Side-chain preferences of a nanobody modelled against an SMI1/KNR4 family protein

The starting design is a 121-residue nanobody (VHH) that sets all three of its binding loops against an SMI1/KNR4 family protein from Periweissella cryptocerci. Every structure and outcome described here is a computed prediction, and none comes from an experiment.

Target sequence: MDKYKFLSKYTLSDSKAIPVKNSRKLGEIRVPEYWLAILDEKDIEKKKNIVLNEWKKYVKVELRNTIQYLESFLKNIELFRVEDDVYLLYTIESYQTNKTMYYAGGNPLTIHRDMNDNLKALWGNIPIALRNFYEKLHDGFYYYPSQSMGLDKMLNIESMDDVELPLNIEPKINIQNTYNFLSTGSGSYVTLDITNDENVKTMIWLKDFEPMLDLEFWDAIDEYYYIGFDE

Starting nanobody sequence: QVQLQESGGGLVQAGGSLRLSCAASGRINSILSVGWYRQAPGKERELVATIILNIYIKYADSVRGRFTIARDNAKNTVYLQMNSLNPEDTAVYYCNALGLSAELPRIYQYWGQGTQVTVSS

Backbone model:
């Protein structure tokens, strides 16, 4: 199946995913400078270096295994748009299965448009690497067909107070200040309680199972990326 | 499909040691956790040890310091080394894994059939 016909099948509201082959196709839409560098570059290996060097600026340590996987198995990087939204498309070949996995990285220049008001008030409590990811690298980075298995776009980040909780345990956290940064769509979430910037707490919520506690946020995110890529 | 098969159970005297193995048929690419549970007669199944995200290890209080869990990814196998066994450790030991699929984001649970460990006084 043609790549953009496939992507359009998984795009909502009968909208189409359309490749962006030059900067004139962006119209008035602003994108980061490194996206323009990718757009102007024809050599696939140089495109990969541009994007991965940008990842290393902000999340080199935090997403080390993700970056290593992309260094080996990212096969192409290109821009596409759906109406007024522009994305980077990552074409990743699964090491285990040789299956093609399409991930989308959102436009970081638009995150404040979509940010929840309560999250805006707490944004300064977010760890610096995560703030830099959203502000400078991507508005989320996720498996495009299911819009899951990665850091969610800002529009989908909400307080756990607004989400039906798993049945097993209510943890000792501030639910109103606990935000889901990754959702699998089946009642599993990776969350941060950002009430106190000196004691940010990570949880993995699992429908029908006990939540996973006492772990580092980036360890969870890095592992979920590996799970998604290697399908 | 993934199938889990335990081995290494048996009869052992108090103070002795056993090593349990859990081999997976098929490849479990998307493991959130893998570990061991046990069930003694008349009791509920309880966690013994688990590996979470291939990094974090959790032990039940009753086995901490005596049991060690380890994973051999090349052999697709999880081990439970049980030292200083006492009669309270007598149970059927079950291998358990929780996995996730990116295309159908569901949590999948797999159980082995169990292996009997009997510790005599």
């Amino acid at each position: 199946m043609d790549k953009y016909k496939f992507l359009s099948k998984y795009t909502l509201s009968d909208s189409k995913a359309i490749p962006v082959k030059n900067s004139r196709k962006l119209g008035e839409i602003r994108v980061p400078e490194y996206w323009l560098a990718i757009l102007d570059e024809k050599d696939i290996e140089k495109k990969k270096n541009i994007v991965l060097n940008e990842w290393k600026k902000y999340v080199k340590v935090e997403l080390r295994n993700t970056i290593q996987y992309l260094e080996s198995f990212l096969k192409n990087i290109e821009l596409f748009r759906v109406e007024d939204d522009v994305y980077l498309l990552y074409t990743i070949e699964s090491y285990q299965t040789n299956k093609t996995m399409y991930y989308a990285g959102g436009n970081p220049l638009t995150i404040h448009r979509d940010m929840n008001d309560n999250l805006k008030a707490l944004w300064g409590n977010i760890p610096i690497a995560l703030r830099n990811f959203y502000e400078k690298l991507h508005d989320g980075f996720y498996y495009y067909p299911s819009q899951s298995m990665g850091l969610d776009k800002m529009l989908n980040i909400e307080s756990m107070d607004d989400v039906e909780l798993p049945l097993n345990i209510e943890p000792k956290i501030n639910i109103q200040n606990t935000y889901n940064f990754l959702s699998t769509g089946s009642g599993s979430y990776v969350t941060l309680d950002i009430t106190n910037d000196e004691n940010v707490k990570t949880m993995i919520w699992l429908k029908d199972f006990e939540p996973m506690l006492d772990l580092e946020f980036w360890d969870a995110i890095d592992e979920y990326y590996y799970i998604g890529f290697d399908e | 499909q993934v199938q889990l098969q335990e081995s290494g159970g048996g009869l052992v005297q108090a103070g002795g040691s056993l090593r349990l193995s859990c081999a997976a048929s098929g490849r479990i690419n998307s493991i959130l956790s893998v570990g061991w549970y046990r069930q003694a007669p008349g009791k509920e199944r309880e966690l013994v040890a688990t590996i979470i995200l291939n990094i974090y290890i959790k032990y039940a209080d009753s086995v901490r310091g005596r049991f060690t869990i380890a994973r051999d990814n090349a052999k697709n196998t999880v081990y439970l080394q049980m030292n200083s066994l006492n009669p309270e450790d007598t149970a059927v030991y079950y291998c358990n894994a929780l996995g996730l699929s990116a295309e159908l984001p569901r949590i999948y649970q797999y159980w082995g059939q169990g292996t009997q460990v009997t510790v005599s006084s």

Numbering runs sequentially along each chain and follows no antibody scheme. In CDR1, Arg27 and Ser30 hydrogen-bond to target Gln96 and Glu231, and Leu32 rests on target Tyr224. CDR2 meets the helix carrying target Asp219 and Glu223, along with nearby nonpolar residues. In CDR3, Leu98, Leu100 and Ile107 cover largely hydrophobic surface, while Glu103 forms a salt bridge with target Lys99. Each design below is made from, and compared with, the best sequence so far, called the parent sequence.

The predicted effect of Arg27→Thr on affinity is detrimental. The arginine lies against target Gln96 and hydrogen-bonds to it, whereas threonine seems too short to do more than graze it. In CDR3, Ala102 also loses its backbone hydrogen bond to target Glu231.

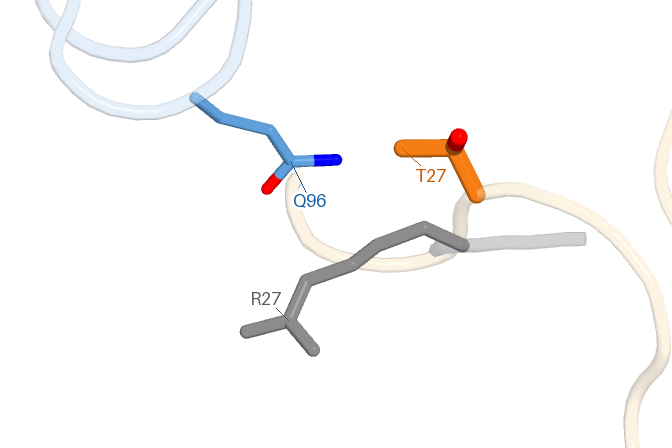
Arg27→Thr beside target Gln96, with the old side chain in gray, the new one in orange and the target's residues in blue. These views use one predicted model apiece and draw its polar contacts as dashes; the text counts only contacts that most of the models share.

With Leu32→Tyr + Leu53→Phe, predicted binding falls sharply. In the parent sequence, Leu32 touches target Tyr224, and Leu53 of CDR2 fits against target Ile204, Ala220 and Glu223. The mutant cannot be placed reliably on the target. The aromatic rings may be too bulky, but there are no new contacts from which to judge.

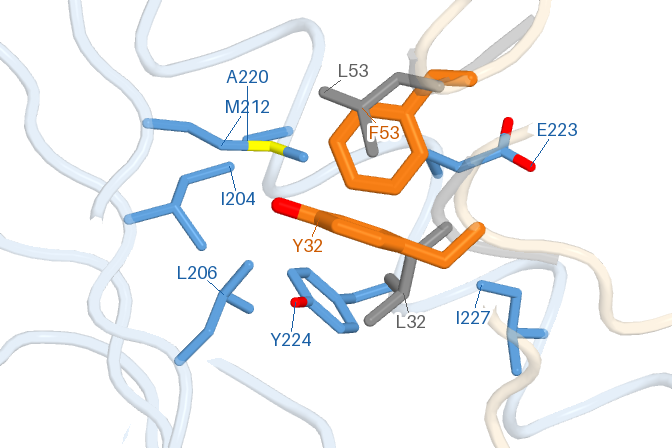
Leu32→Tyr + Leu53→Phe among target residues including Ile204, Ala220, Glu223 and Tyr224.

Against the parent sequence, Ser30→Ala + Lys58→Arg is predicted to be the stronger binder. Position 30 trades its hydrogen bond to target Glu231 for nonpolar contact with target Ile227. In CDR2, where lysine had no consistent partner, the arginine hydrogen-bonds to the backbone of target Leu213 and Asp214. Either change could supply the gain, which comes despite Leu100 leaving target Thr184. This design becomes the parent sequence.

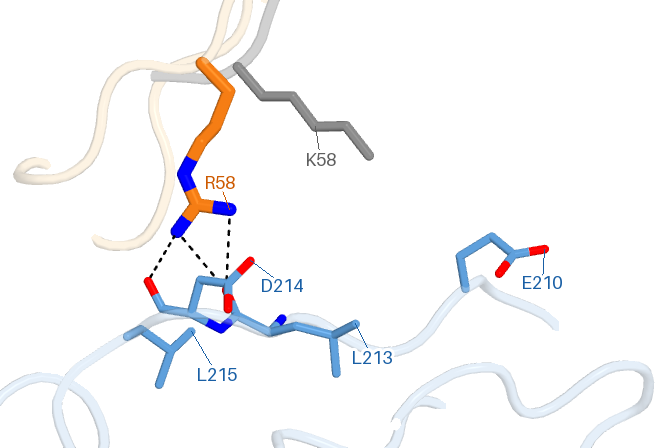
Lys58→Arg near target Glu210, Leu213, Asp214 and Leu215.

The Glu103→Asp design is expected to bind less tightly than its parent. In that parent, Glu103 now only brushes target Lys99 and Glu231. The shorter aspartate forms a salt bridge with Lys99 and both touches and hydrogen-bonds to target Tyr143, but it also sits close to the negative Glu231. Repulsion may outweigh the new bonds in this setting.

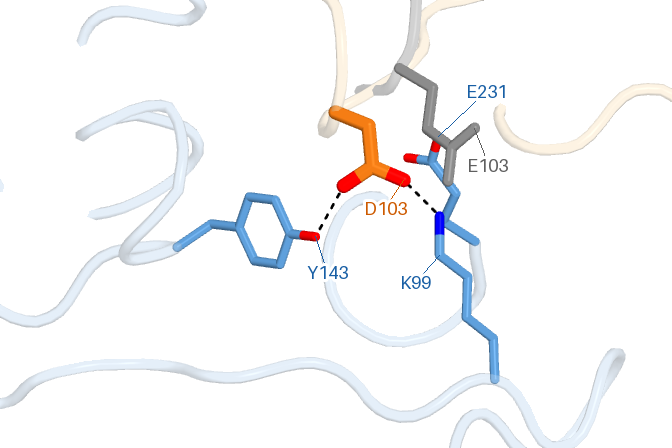
Glu103→Asp with target Lys99, Tyr143 and Glu231.

As modelled, Arg58→Ile is about as good a binder as the parent sequence. Isoleucine gives up the bonds to the target backbone and settles on target Phe209, as do binder Thr50 and Ile52, while binder Tyr56 loses its hydrogen bonds. Added nonpolar contact appears to balance the polar losses, and Arg58 is retained.

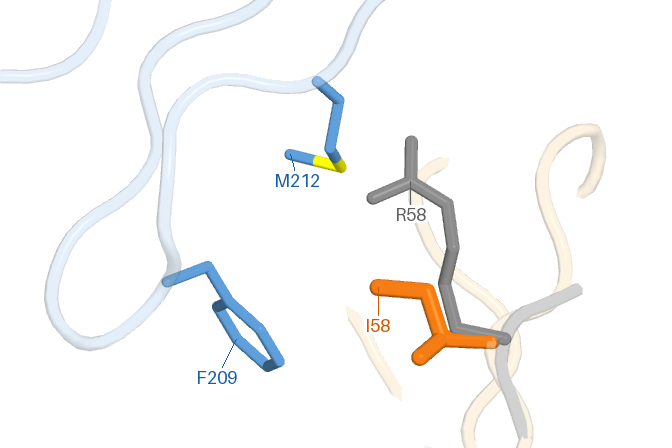
Arg58→Ile near target Phe209 and Met212, with the old binder laid onto the new pose.

The expected effect of Leu32→Val + Ile107→Leu on affinity is unfavorable. Valine touches target Leu206 in place of Tyr224, and the leucine at 107 fails to keep isoleucine's hold on target Leu206 and Phe209. Binder Tyr56 also parts from target Asp219. Both mutations preserve hydrophobicity, which suggests that shape matters, although their effects cannot be separated.

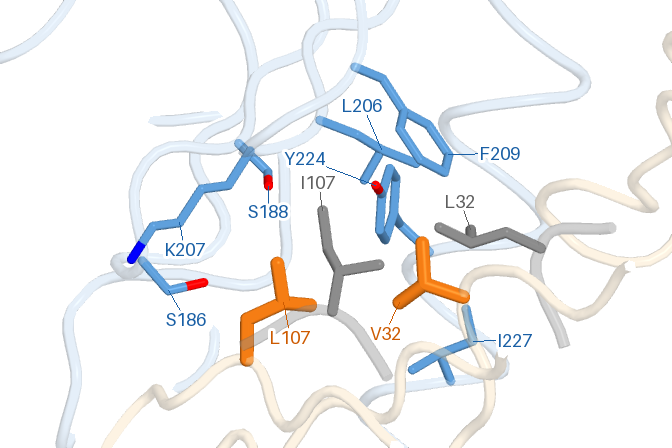
Leu32→Val + Ile107→Leu among target residues including Leu206, Phe209 and Tyr224.

With Tyr56→Phe, computed binding goes down. The tyrosine hydrogen-bonds to target Asp219 and the backbone of Glu216. Lacking the hydroxyl, the ring lies among target Ile204, Met212, Leu215 and Ala220, while binder Leu100 and Ala102 lose contacts in CDR3. The new packing apparently does not repay these losses in this parent sequence.

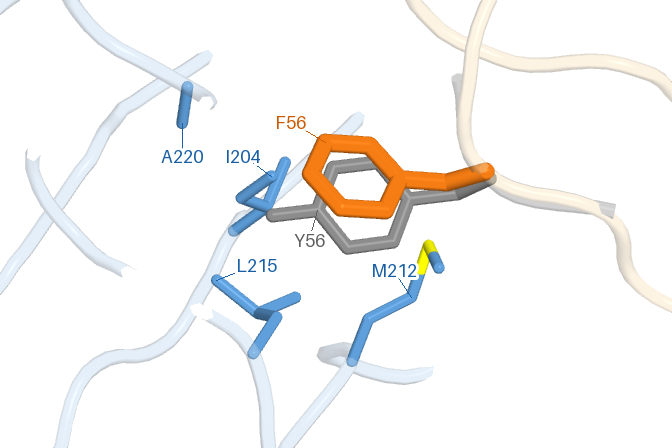
Tyr56→Phe with target Ile204, Met212, Leu215 and Ala220, the old binder superimposed on the new pose.

Relative to its parent, Ser101→Arg + Arg106→Lys + Ile107→Thr is predicted to be much the weaker binder. CDR3 positions 101 and 106 have little contact with the target before or after. The clearest change is at 107, where the smaller, polar threonine abandons target Leu206 and Phe209. That is a plausible cause, though this design does not isolate it.

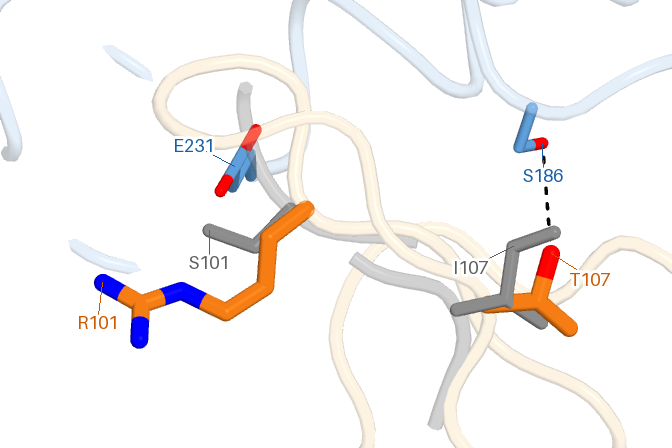
Ser101→Arg and Ile107→Thr near target Ser186 and Glu231, with the old binder laid onto the new pose.

The Ile52→Leu + Tyr56→Asp + Leu100→Ala design is expected to bind far less tightly than the parent sequence. Position 52 in CDR2 stays on target Met212. Asp56 still touches target Leu215, but loses the tyrosine's hydrogen bonds and brings negative charge to an acidic region. Alanine is too small to replace Leu100 against target Tyr224 and Ile227, so these latter two mutations are the likelier causes.

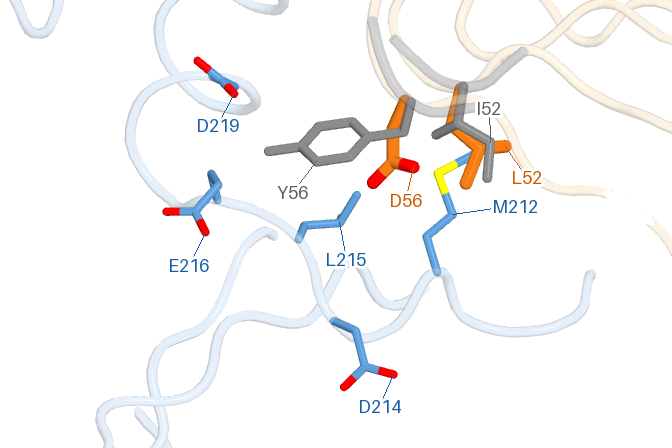
Ile52→Leu and Tyr56→Asp with target Met212, Asp214, Leu215, Glu216 and Asp219.

As modelled, Leu32→Ala is a worse binder than its parent. Alanine loses target Tyr224 and scarcely reaches Leu206. Although binder Leu53 takes up contact with Tyr224, Tyr56 lets go of target Asp219 and Arg58 of target Leu213. Leu32 may therefore help seat CDR2 as well as fill its own site.

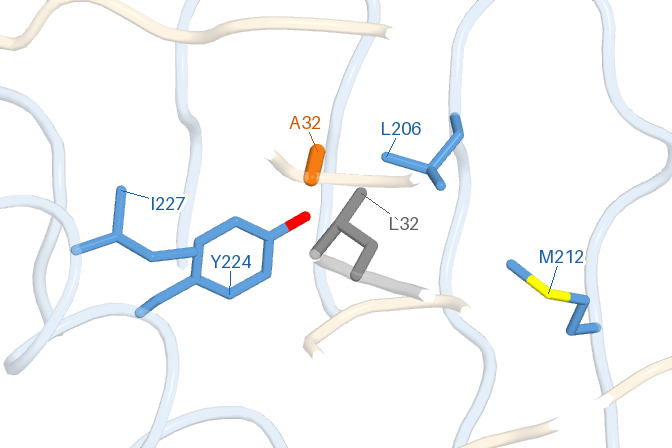
Leu32→Ala with target Leu206, Met212, Tyr224 and Ile227.

The computed effect of Ile107→His on affinity is detrimental. Histidine keeps the contacts with target Leu206 and Phe209 and adds hydrogen bonds to target Ser188 and Tyr224, so local contacts do not explain the result. The cost may lie in burying a polar ring, or in binder Leu53 and Ala102 leaving target Ile204 and Met149.

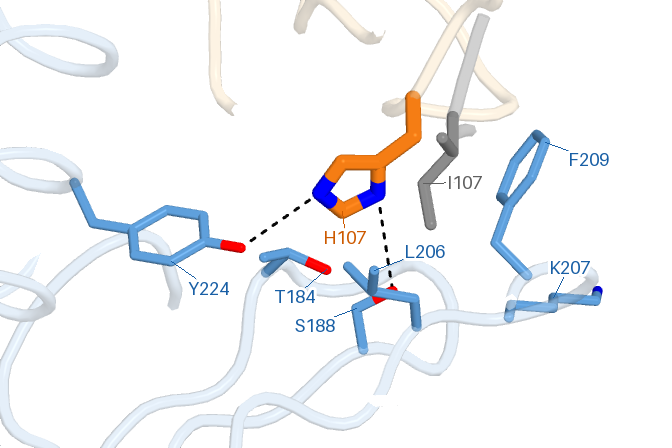
Ile107→His among target residues including Ser188, Leu206, Phe209 and Tyr224.

With Tyr56→Asn + Leu100→Tyr + Glu103→His, predicted binding drops steeply. The mutations remove the ring lying on target Leu215 and Asp219, enlarge the side chain facing target Tyr224 and Ile227, and replace a lightly engaged glutamate. No dependable bound arrangement emerges, so the loss cannot be traced to any one of them.

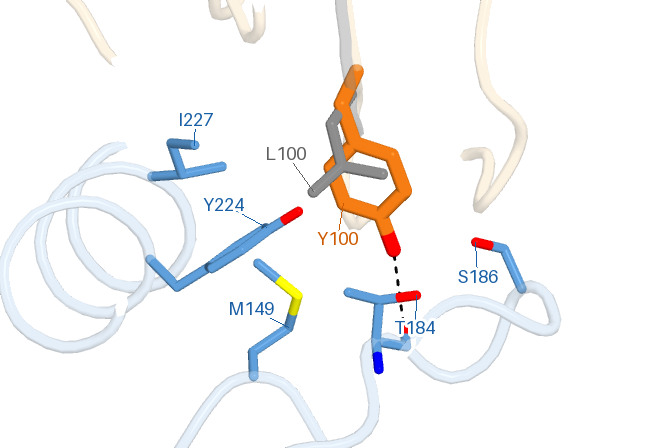
Leu100→Tyr with target Met149, Thr184, Ser186, Tyr224 and Ile227.

Compared with the parent sequence, Leu100→Ile is predicted to be the stronger binder. Both isomers rest on target Tyr224 and Ile227, and the gains appear further along CDR3. Glu103 hydrogen-bonds to target Tyr143, while Ile107 touches target Lys207 and forms a main-chain hydrogen bond with target Ser186. The β-branched side chain may favor a better-fitting loop conformation, and the mutation is carried forward.

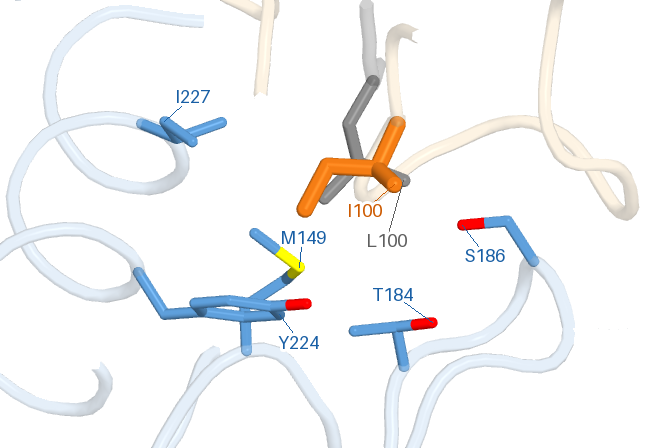
Leu100→Ile with target Met149, Thr184, Ser186, Tyr224 and Ile227.

The Ser33→Ala + Tyr56→Phe + Glu103→Asp design is expected to bind more tightly than this new parent. In CDR1, a serine that hardly met target Met212 becomes an alanine resting on target Phe209. Phe56 forgoes hydrogen bonds and lies against target Ile204, Leu215, Asp219 and Ala220. Asp103 keeps target Tyr143 and adds the salt bridge to Lys99, again close to Glu231. Elsewhere, binder Asn54 gains a hydrogen bond to target Glu223, while Arg58 loses target Asp214 and Ile100 leaves target Tyr224. Tyr56→Phe and Glu103→Asp are each unfavorable alone in the earlier parent, so the gain may reflect Ala33, the Ile100 background or the combination. All three mutations are kept.

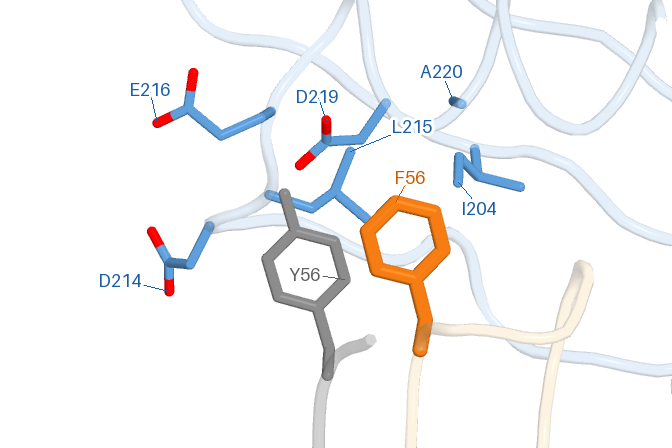
Tyr56→Phe among target residues including Ile204, Leu215, Asp219 and Ala220.

This last design is the best overall, with a confidently modelled interface and far better predicted binding than the start. It carries Ser30→Ala + Ser33→Ala + Tyr56→Phe + Lys58→Arg + Leu100→Ile + Glu103→Asp.

Final nanobody sequence: QVQLQESGGGLVQAGGSLRLSCAASGRINAILAVGWYRQAPGKERELVATIILNIFIRYADSVRGRFTIARDNAKNTVYLQMNSLNPEDTAVYYCNALGISADLPRIYQYWGQGTQVTVSS

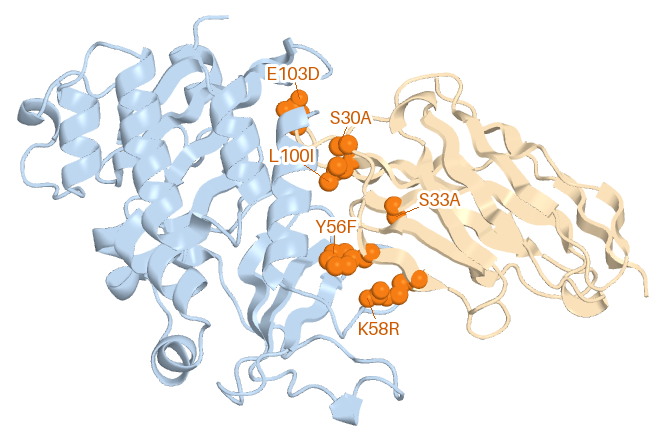
The whole final complex, with the target in pale blue, the binder in pale orange and the side chains that differ from the start as orange spheres.

The predictions favor a binder that covers target Leu206, Phe209, Tyr224 and Ile227 with closely fitted aliphatic side chains. Leucine suits binder position 32 and isoleucine suits 100 and 107, with support from Ile52, Leu53 and Leu98. In the final complex, Ile100 lies on target Met149 and Thr184, and Ile107 on target Ser186 and Lys207. Alanines at 30 and 33 extend the nonpolar surface, though neither is tested alone. Position 56 does best with an aromatic ring beside target Leu215 and Asp219, and position 58 accepts either arginine reaching the target backbone or isoleucine on Phe209. An acidic residue at 103 can engage target Lys99 and Tyr143, but its preferred length, like the value of the hydroxyl at 56, may depend on the surrounding sequence. The predictions argue against shortening Leu32 or making position 107 polar and, on the weaker evidence of combined mutations, against aromatic rings at 32, 53 or 100, alanine at 100, and small polar residues at 56.